Mutating a nanobody against a Duganella colicin D domain

The target is a colicin D C-terminal domain-containing protein from Duganella, possibly just one domain of it: MNTGYRWMHFRMKRLQHTFRHARNFGVLGTSNKNTLAAFRRALLAHIASPHTTVLEGYYRNRPVTHFIDLRSGLNVMRGADGYYLSGWRLNERQFGCLLNSGRVGGAKS

The starting binder is a nanobody (VHH): EVQLVESGGGLVQAGGSLRLSCVASGINASINNMAWYRQPPGNERDWVATIYGSNTVYADSVKGRFTVSRDNAKNTLYLQMNSLEPEDTATYYCWDVDRNIWGQGTLVTVSS

Here is the predicted structure of the unmutated complex.
């Protein structure tokens, strides 16, 4: 397994939009310069961690790289363009779908 | 608040088996997404297994020897440990993934 691809770029607007998930990564409080910086650092630490499994798959119908911690269900997605897309702790159905098919979302329930 | 208490640890010879339990108690103590970790003496805490909904996942070092399970009626998480080896010696902790709470640990010592 090659770990040299454990990198990710950020668009500030996307980071701000997904800040509602920051508590999943241990970042508490409201969105501001300091908490956004902490959130970005937590996301980078997550994808760099050797405990994180890297899976190519989809979010809805978009190709993404999943960085899944199988121990906790915590997942971060990087788009095909190398940019952070989103991340959160998957619910049980999402976790199972990711394990079985590499997909999060996209199918009607 | 919810509290987790592990039990079932002890001294066992290599090749033996033990079953660990982790009982959740308190208001709304139902369990769902749970994990087992272990901390060998003088070492960092290592992941052992996770049960997440109906899915189970295991560290490579324990696959085929350990089985995690859950009895929701008893708010109890189990770890069945077979074919124990001296390197399995550790304090075993349960972790409630959703609540981010840990038990106090139960010591397992595997002698050669």
């Amino acid at each position: 397994m090659n770990t040299g691809y454990r990198w990710m770029h950020f668009r500030m607007k996307r980071l701000q939009h997904t800040f509602r998930h920051a508590r999943n990564f241990g970042v508490l409080g409201t969105s501001n310069k300091n908490t956004l910086a902490a959130f970005r650092r937590a996301l980078l630490a997550h994808i760099a961690s050797p405990h994180t499994t890297v899976l190519e798959g989809y979010y809805r119908n978009r190709p993404v790289t999943h960085f899944i911690d199988l121990r906790s269900g915590l997942n971060v997605m990087r788009g095909a363009d190398g940019y952070y897309l989103s991340g959160w702790r998957l619910n049980e159905r999402q976790f199972g779908c990711l394990l079985n098919s590499g997909r999060v979302g996209g199918a009607k329930s | 608040e919810v509290q987790l208490v592990e039990s079932g640890g002890g001294l066992v010879q290599a090749g033996g088996s033990l079953r660990l339990s982790c009982v959740a108690s308190g208001i709304n103590a139902s369990i769902n997404n749970m994990a087992w970790y272990r901390q060998p003496p003088g070492n960092e805490r290592d992941w052992v297994a996770t049960i997440y909904g109906s899915n189970t996942v295991y560290a490579d070092s324990v696959k085929g020897r350990f089985t995690v399970s859950r009895d929701n009626a008893k708010n109890t998480l189990y770890l069945q440990m077979n074919s124990l080896e001296p390197e399995d010696t550790a304090t075993y902790y349960c972790w409630d993934v959703d609540r981010n709470i840990w038990g106090q640990g139960t010591l397992v010592t595997v002698s050669s």

The target site comprises loop residues L70, R71, S72, L90 and N91, strand residues G73 and R89, and helix residues E92, F95, G96 and L99. Numbering runs sequentially along each chain, with no antibody scheme. All structures and binding effects here are computed, not measured, and may be mistaken.

Every mutation is in the binder. Each mutant is made from and compared with the running best, initially the starting design, and its mutations are carried forward only if it takes that place.

1. Q: D98 in CDR3 lies near a like charge, target E92. Rank D98F against the running best: which is predicted to bind more strongly?
A: The running best, by a wide margin. The mutant cannot be placed reliably on the target. Relieving the repulsion evidently is not enough, perhaps because a bulky, nonpolar ring suits this charged neighbourhood poorly.

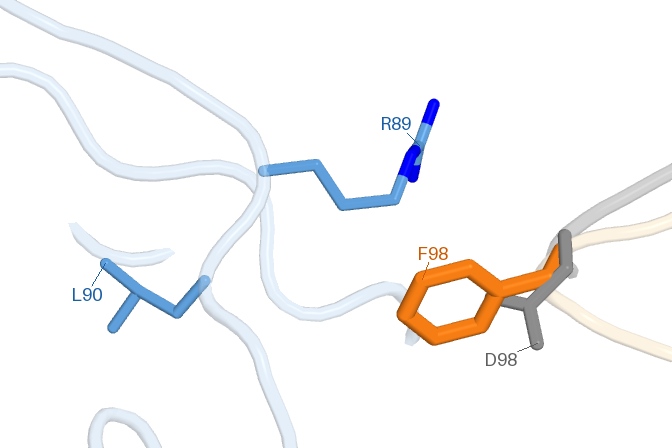
D98F with target R89 and L90; in the close-ups, the old side chain is gray, the new one orange and target residues blue. Each close-up shows one of several predicted models, with close polar atoms joined by dashes; the text follows the consensus of the predictions, so the two can differ.

2. Q: T50 in CDR2 rests against target R71 and hydrogen-bonds to its backbone. Is T50D predicted to improve binding, or is it a liability?
A: It is a severe liability, leaving no dependable model of the complex. An acid near arginine sounds attractive, but aspartate lacks threonine's hydroxyl and methyl groups, and its charge may be costly to bury against backbone.

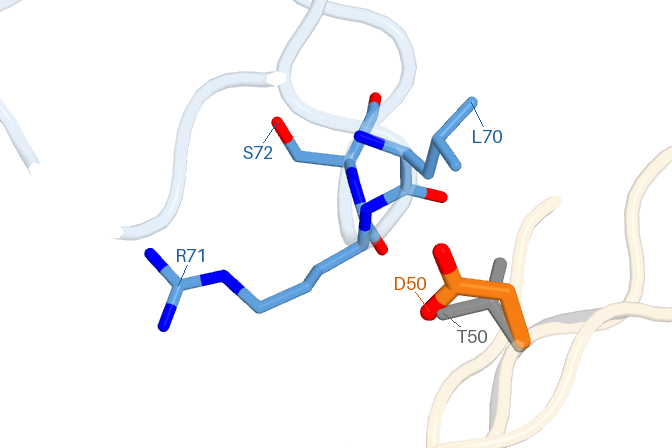
T50D laid onto the earlier design's pose, with target L70, R71 and S72.

3. Q: N55 in CDR2 lies against F95 and L99 of the target helix. Suppose N55V were introduced. What would happen to predicted binding?
A: Probably little change, so N55 stays. Valine keeps the contact with F95 and loses L99. Its greater hydrophobicity may offset its reduced reach.

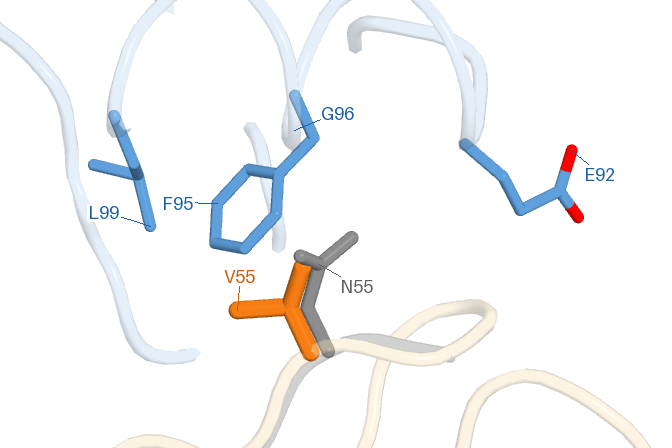
N55V with target E92, F95, G96 and L99.

4. Q: Y52 in CDR2 contacts target S72, G73, L90, E92 and F95 and hydrogen-bonds to the L90 backbone. W95 and V97 in CDR3 both meet target S72. How does predicted binding shift, if at all, with Y52R/W95F/V97I?
A: It shifts sharply downward, and no clear binding arrangement emerges. Losing the broad surface of the tyrosine ring is a plausible cause, though the mutations cannot be judged separately here.

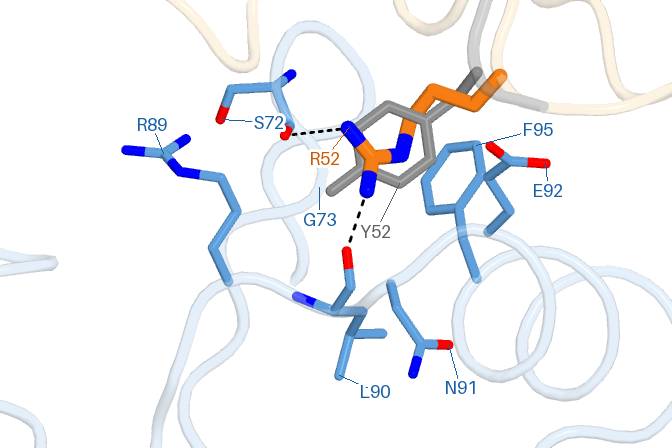
Y52R with target S72, G73, R89, L90, N91, E92 and F95.

5. Q: N55 touches target F95 and L99. Statement: N55Y would impair predicted recognition of the target. True?
A: Not true; recognition stays about steady, and N55 is retained. Tyrosine covers target F95, G96 and L99 and hydrogen-bonds to target N100. The added contacts bring no clear gain, which suggests a tolerant position at the edge of the interface.

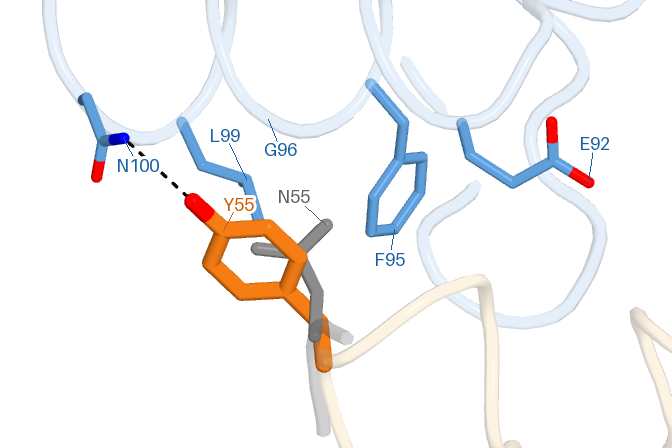
N55Y with target E92, F95, G96, L99 and N100.

6. Q: V97 sits against target S72. Rank V97T against the running best: which is expected to bind more strongly?
A: The running best. Threonine trades the S72 contact for hydrogen bonds to target R89, through both side chain and backbone. These may not repay the loss of nonpolar packing and the cost of stripping water from a hydroxyl.

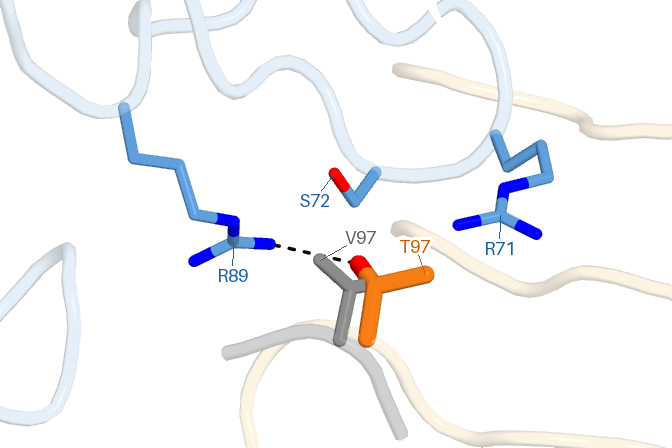
V97T with target R71, S72 and R89.

7. Q: Y52 spans the middle of the site, G53 in CDR2 grazes target E92, and D98 lies near that same acid. Is Y52T/G53A/D98E predicted to help binding or harm it?
A: It does great harm, and the binder's position becomes uncertain. Threonine cannot cover the tyrosine's footprint, alanine adds bulk, and glutamate keeps the like charge. Any of these could contribute.

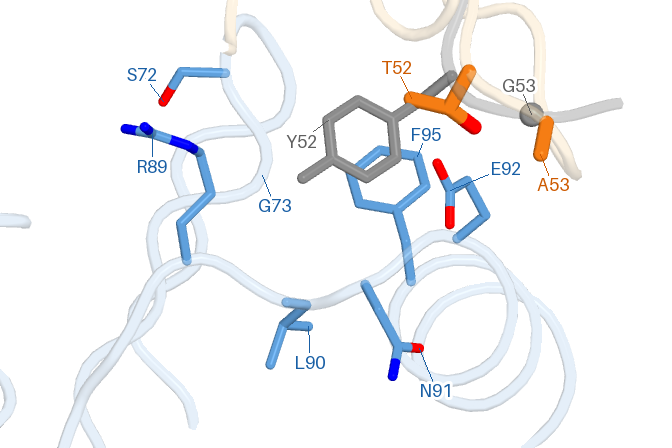
Y52T/G53A laid onto the earlier design's pose, with target S72, G73, R89, L90, N91, E92 and F95.

8. Q: G53 makes only glancing contact with target E92. Suppose G53R were introduced. What would the model expect of binding?
A: It would probably weaken greatly, and no credible complex is found. Arginine could in principle pair with E92, but the CDR2 turn may need glycine's small size or backbone freedom.

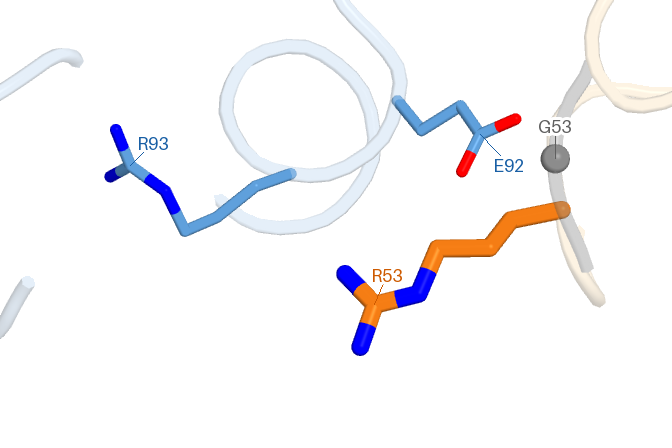
G53R with target E92 and R93.

9. Q: N55 meets target F95 and L99, V97 meets target S72, and the binder's own N100 in CDR3 has no lasting target contact. Which way, if any, does N55I/V97R/N100S move predicted binding?
A: Far downward, with no settled placement. Since position 55 tolerates valine and tyrosine, suspicion falls on V97R, which brings a long, positive side chain near target R71 and R89. It is not tested alone, however.

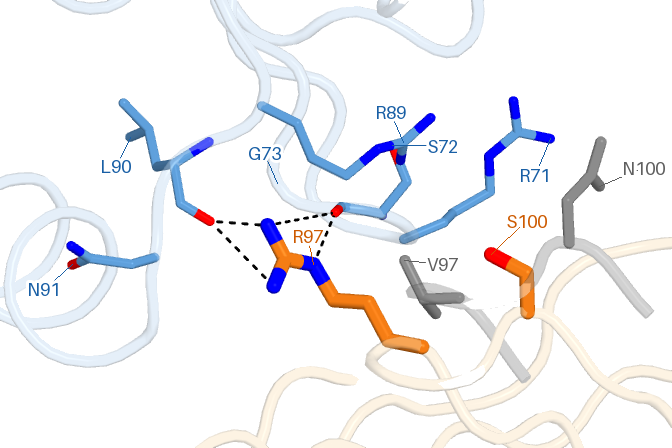
V97R/N100S with target R71, S72, G73, R89, L90 and N91.

10. Q: N33 in CDR1 lies against target E92 and hydrogen-bonds to it. Statement: N33H would impair predicted recognition. True?
A: True, and severely; the model cannot position the mutant with confidence. With the surrounding residues as they are, the larger ring may fail to reproduce asparagine's bond to E92.

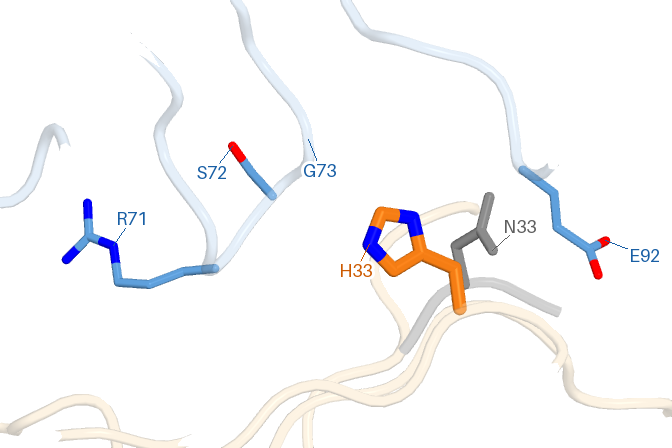
N33H with target R71, S72, G73 and E92.

11. Q: N32 in CDR1 hydrogen-bonds to target E92, Y52 reaches from target S72 to F95, and N55 touches target F95 and L99. Rank N32T/Y52Q/N55L against the running best: which is the stronger predicted binder?
A: The running best, by far. The mutant has no trustworthy bound structure. Glutamine is a poor substitute for an aromatic face, and threonine may be too short to reach E92, but neither effect is isolated.

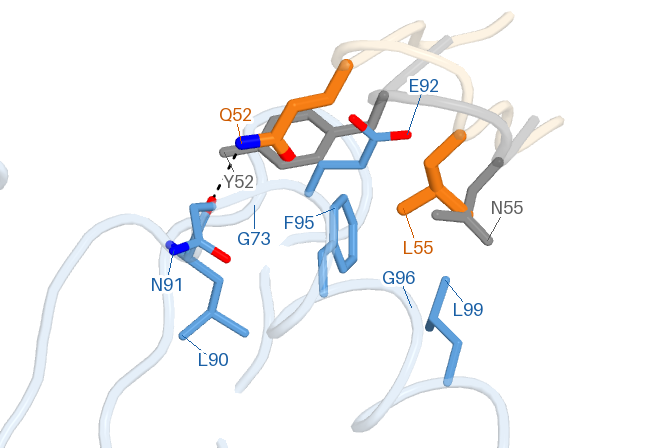
Y52Q/N55L with target G73, L90, N91, E92, F95, G96 and L99.

12. Q: N32 bonds to target E92, Y52 to the target L90 backbone, and N55 rests on the target helix. Is N32K/Y52L/N55V a predicted improvement or a liability?
A: A major liability, with the binding mode unresolved. N55V alone is neutral, which points toward the other mutations. Leucine keeps hydrophobicity at 52 but loses the flat ring and hydroxyl, while lysine at 32 may be too long.

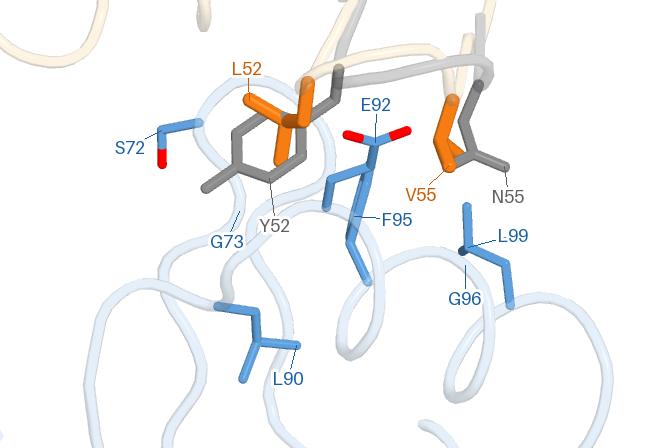
Y52L/N55V with target S72, G73, L90, E92, F95, G96 and L99.

13. Q: N32, Y52 and, faintly, G53 all meet target E92, and Y52 also bonds to the target L90 backbone. Suppose N32T/Y52F/G53I were introduced. What would become of predicted binding?
A: It would probably fall steeply, as no convincing complex forms. Phenylalanine keeps the ring without its hydroxyl, but this does not prove the hydroxyl essential. Replacing G53 is already damaging in the arginine mutant, and N32 changes too.

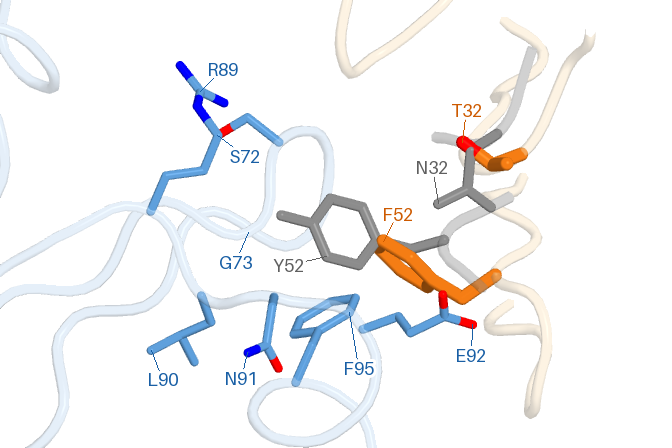
Y52F/N32T with target S72, G73, R89, L90, N91, E92 and F95.

14. Q: A35 in CDR1 only just reaches target R71. Can you tell how predicted binding shifts, if at all, with A35V?
A: It shifts a long way downward, and the binder's placement is unreliable. No contacts are available to explain this. Valine's extra methyl groups may crowd R71 in the present arrangement.

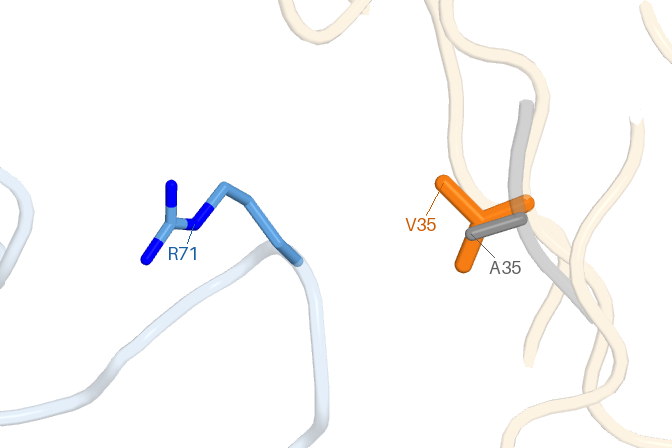
A35V with target R71.

15. Q: V97 is in contact with target S72. Statement: V97I would impair predicted recognition. True?
A: Not true; recognition improves, and V97I becomes the running best. Isoleucine meets the same S72, so no new partner explains the gain. Its extra carbon may fill the space more snugly, consistent with polar threonine faring worse here.

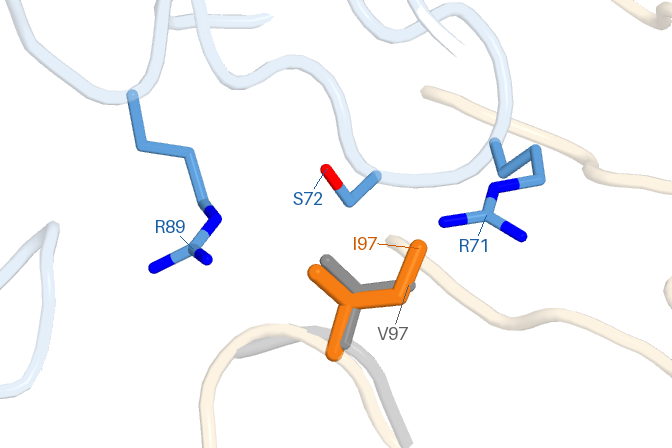
V97I with target R71, S72 and R89.

16. Q: N33 still touches target E92 and hydrogen-bonds to it. Rank N33Y against the running best, now carrying I97: which appears stronger in the model?
A: The running best. Tyrosine stays against E92 without the hydrogen bond, and binder N32 loses its bond to E92 too. Binder Y52 gains a hydrogen bond to target R89, binder S54 bonds to E92, and D98 no longer lies near that acid. These gains apparently fail to replace the hold of CDR1.

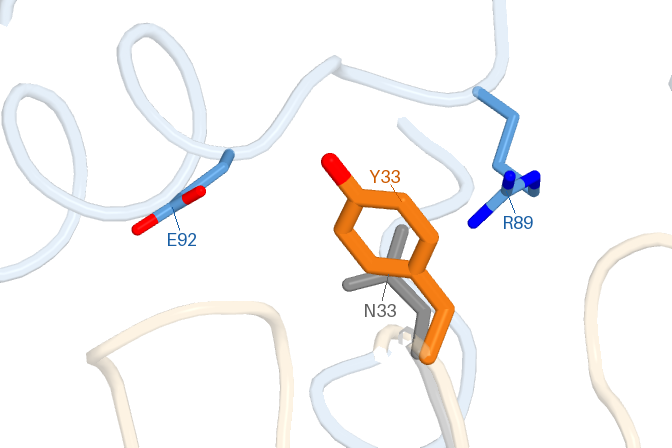
N33Y with target R89 and E92.

17. Q: N33 bonds to target E92, A35 skims target R71, and I97 rests against target S72. Does N33H/A35V/I97V improve predicted binding, or is it a liability?
A: It improves binding and becomes the running best. H33 leaves E92 to lie against target S72 and hydrogen-bond to target R89 and the R71 backbone. V35 now presses against R71, while V97 only brushes R71, S72 and R89. In the framework, Y37 gains a hydrogen bond to R71 and W47 reaches target L70. Binder T50 moves its bond from the R71 backbone to that of L70, Y52 leaves target G73, and N55 leaves target L99. Since I97V restores the starting residue, this design is simply the start plus N33H/A35V. Each of those is highly damaging alone, so they appear to support a shifted fit that needs both.

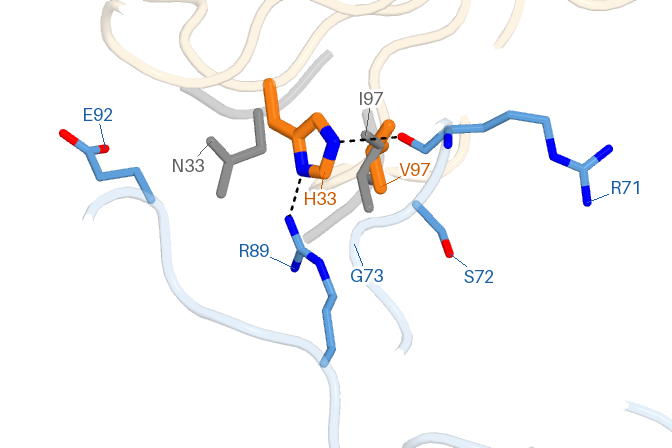
N33H/I97V with target R71, S72, G73, R89 and E92.

18. Q: T50 now bonds to the target L70 backbone. Y52 contacts target L90, N91, E92 and F95, bonding to the L90 and E92 backbones, and V57 in CDR2 touches target L70 and F95. Suppose T50E/Y52N/V57W were introduced. What would happen to predicted binding?
A: It would probably weaken drastically, and no well-defined complex remains. The acid at 50 recalls T50D, asparagine gives up the central ring, and tryptophan may overfill valine's space. Their separate shares are unknown.

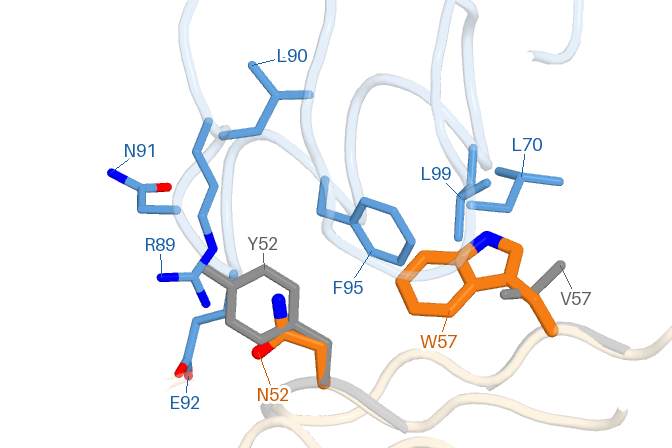
Y52N/V57W laid onto the earlier design's pose, with target L70, R89, L90, N91, E92, F95 and L99.

19. Q: I31 in CDR1 has no persistent target contact, N32 hydrogen-bonds to target E92, and N55 touches target F95 and bonds to the E92 backbone. How does predicted binding shift, if at all, with I31L/N32K/N55Q?
A: It shifts strongly downward, so the running best stands. L31 remains out of steady contact, K32 forms a salt bridge with E92, and Q55 touches target F95 and G96 but loses the backbone bond. The contacts do not explain so large a drop, though the longer side chains may disturb a close fit.

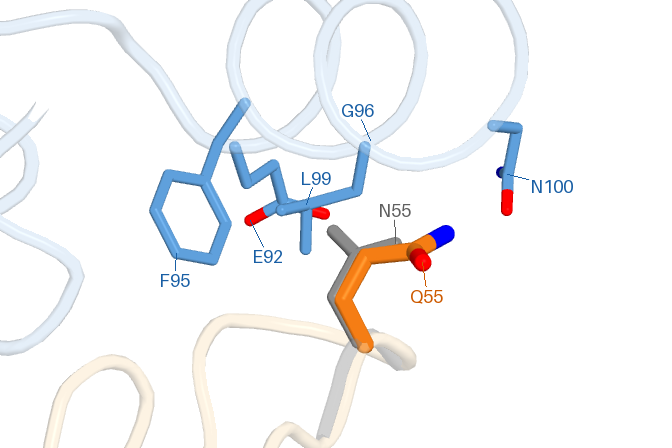
N55Q with target E92, F95, G96, L99 and N100.

The overall best is mutant 17, which differs from the start by N33H/A35V: EVQLVESGGGLVQAGGSLRLSCVASGINASINHMVWYRQPPGNERDWVATIYGSNTVYADSVKGRFTVSRDNAKNTLYLQMNSLEPEDTATYYCWDVDRNIWGQGTLVTVSS

It is predicted to bind far better than the starting design, with moderate confidence in the modelled interface.

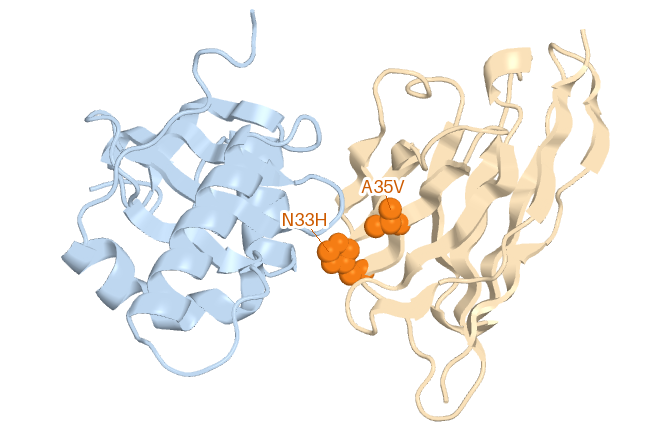
The whole final complex, with the target pale blue, the binder pale orange and side chains that differ from the start as orange spheres.

What does this target want from a binder? Around target L70, R71 and S72, the predictions favor histidine at binder position 33 together with valine at 35, supported by Y37, W47 and a small, neutral hydrogen-bonding threonine at 50. Target R89 is held by H33 and a salt bridge from D98. Across target L90 to F95, they favor tyrosine at 52, with N32 and N55 supplying neutral hydrogen bonds to E92 and V57 giving compact nonpolar contact with L70 and F95. Every replacement of Y52 fares badly, although always alongside other mutations.

Position 55 tolerates valine or tyrosine in the starting design. Position 97 favors a branched nonpolar residue: isoleucine helps before the N33H/A35V pair arrives and is untested with it.

The predictions disfavor an acid at 50, a large side chain at 53, phenylalanine at 98, a polar residue at 97, tyrosine at 33 with A35 in place, and either N33H or A35V without the other. They favor side chains that fit together, and an added hydrogen bond or salt bridge does not by itself raise predicted binding.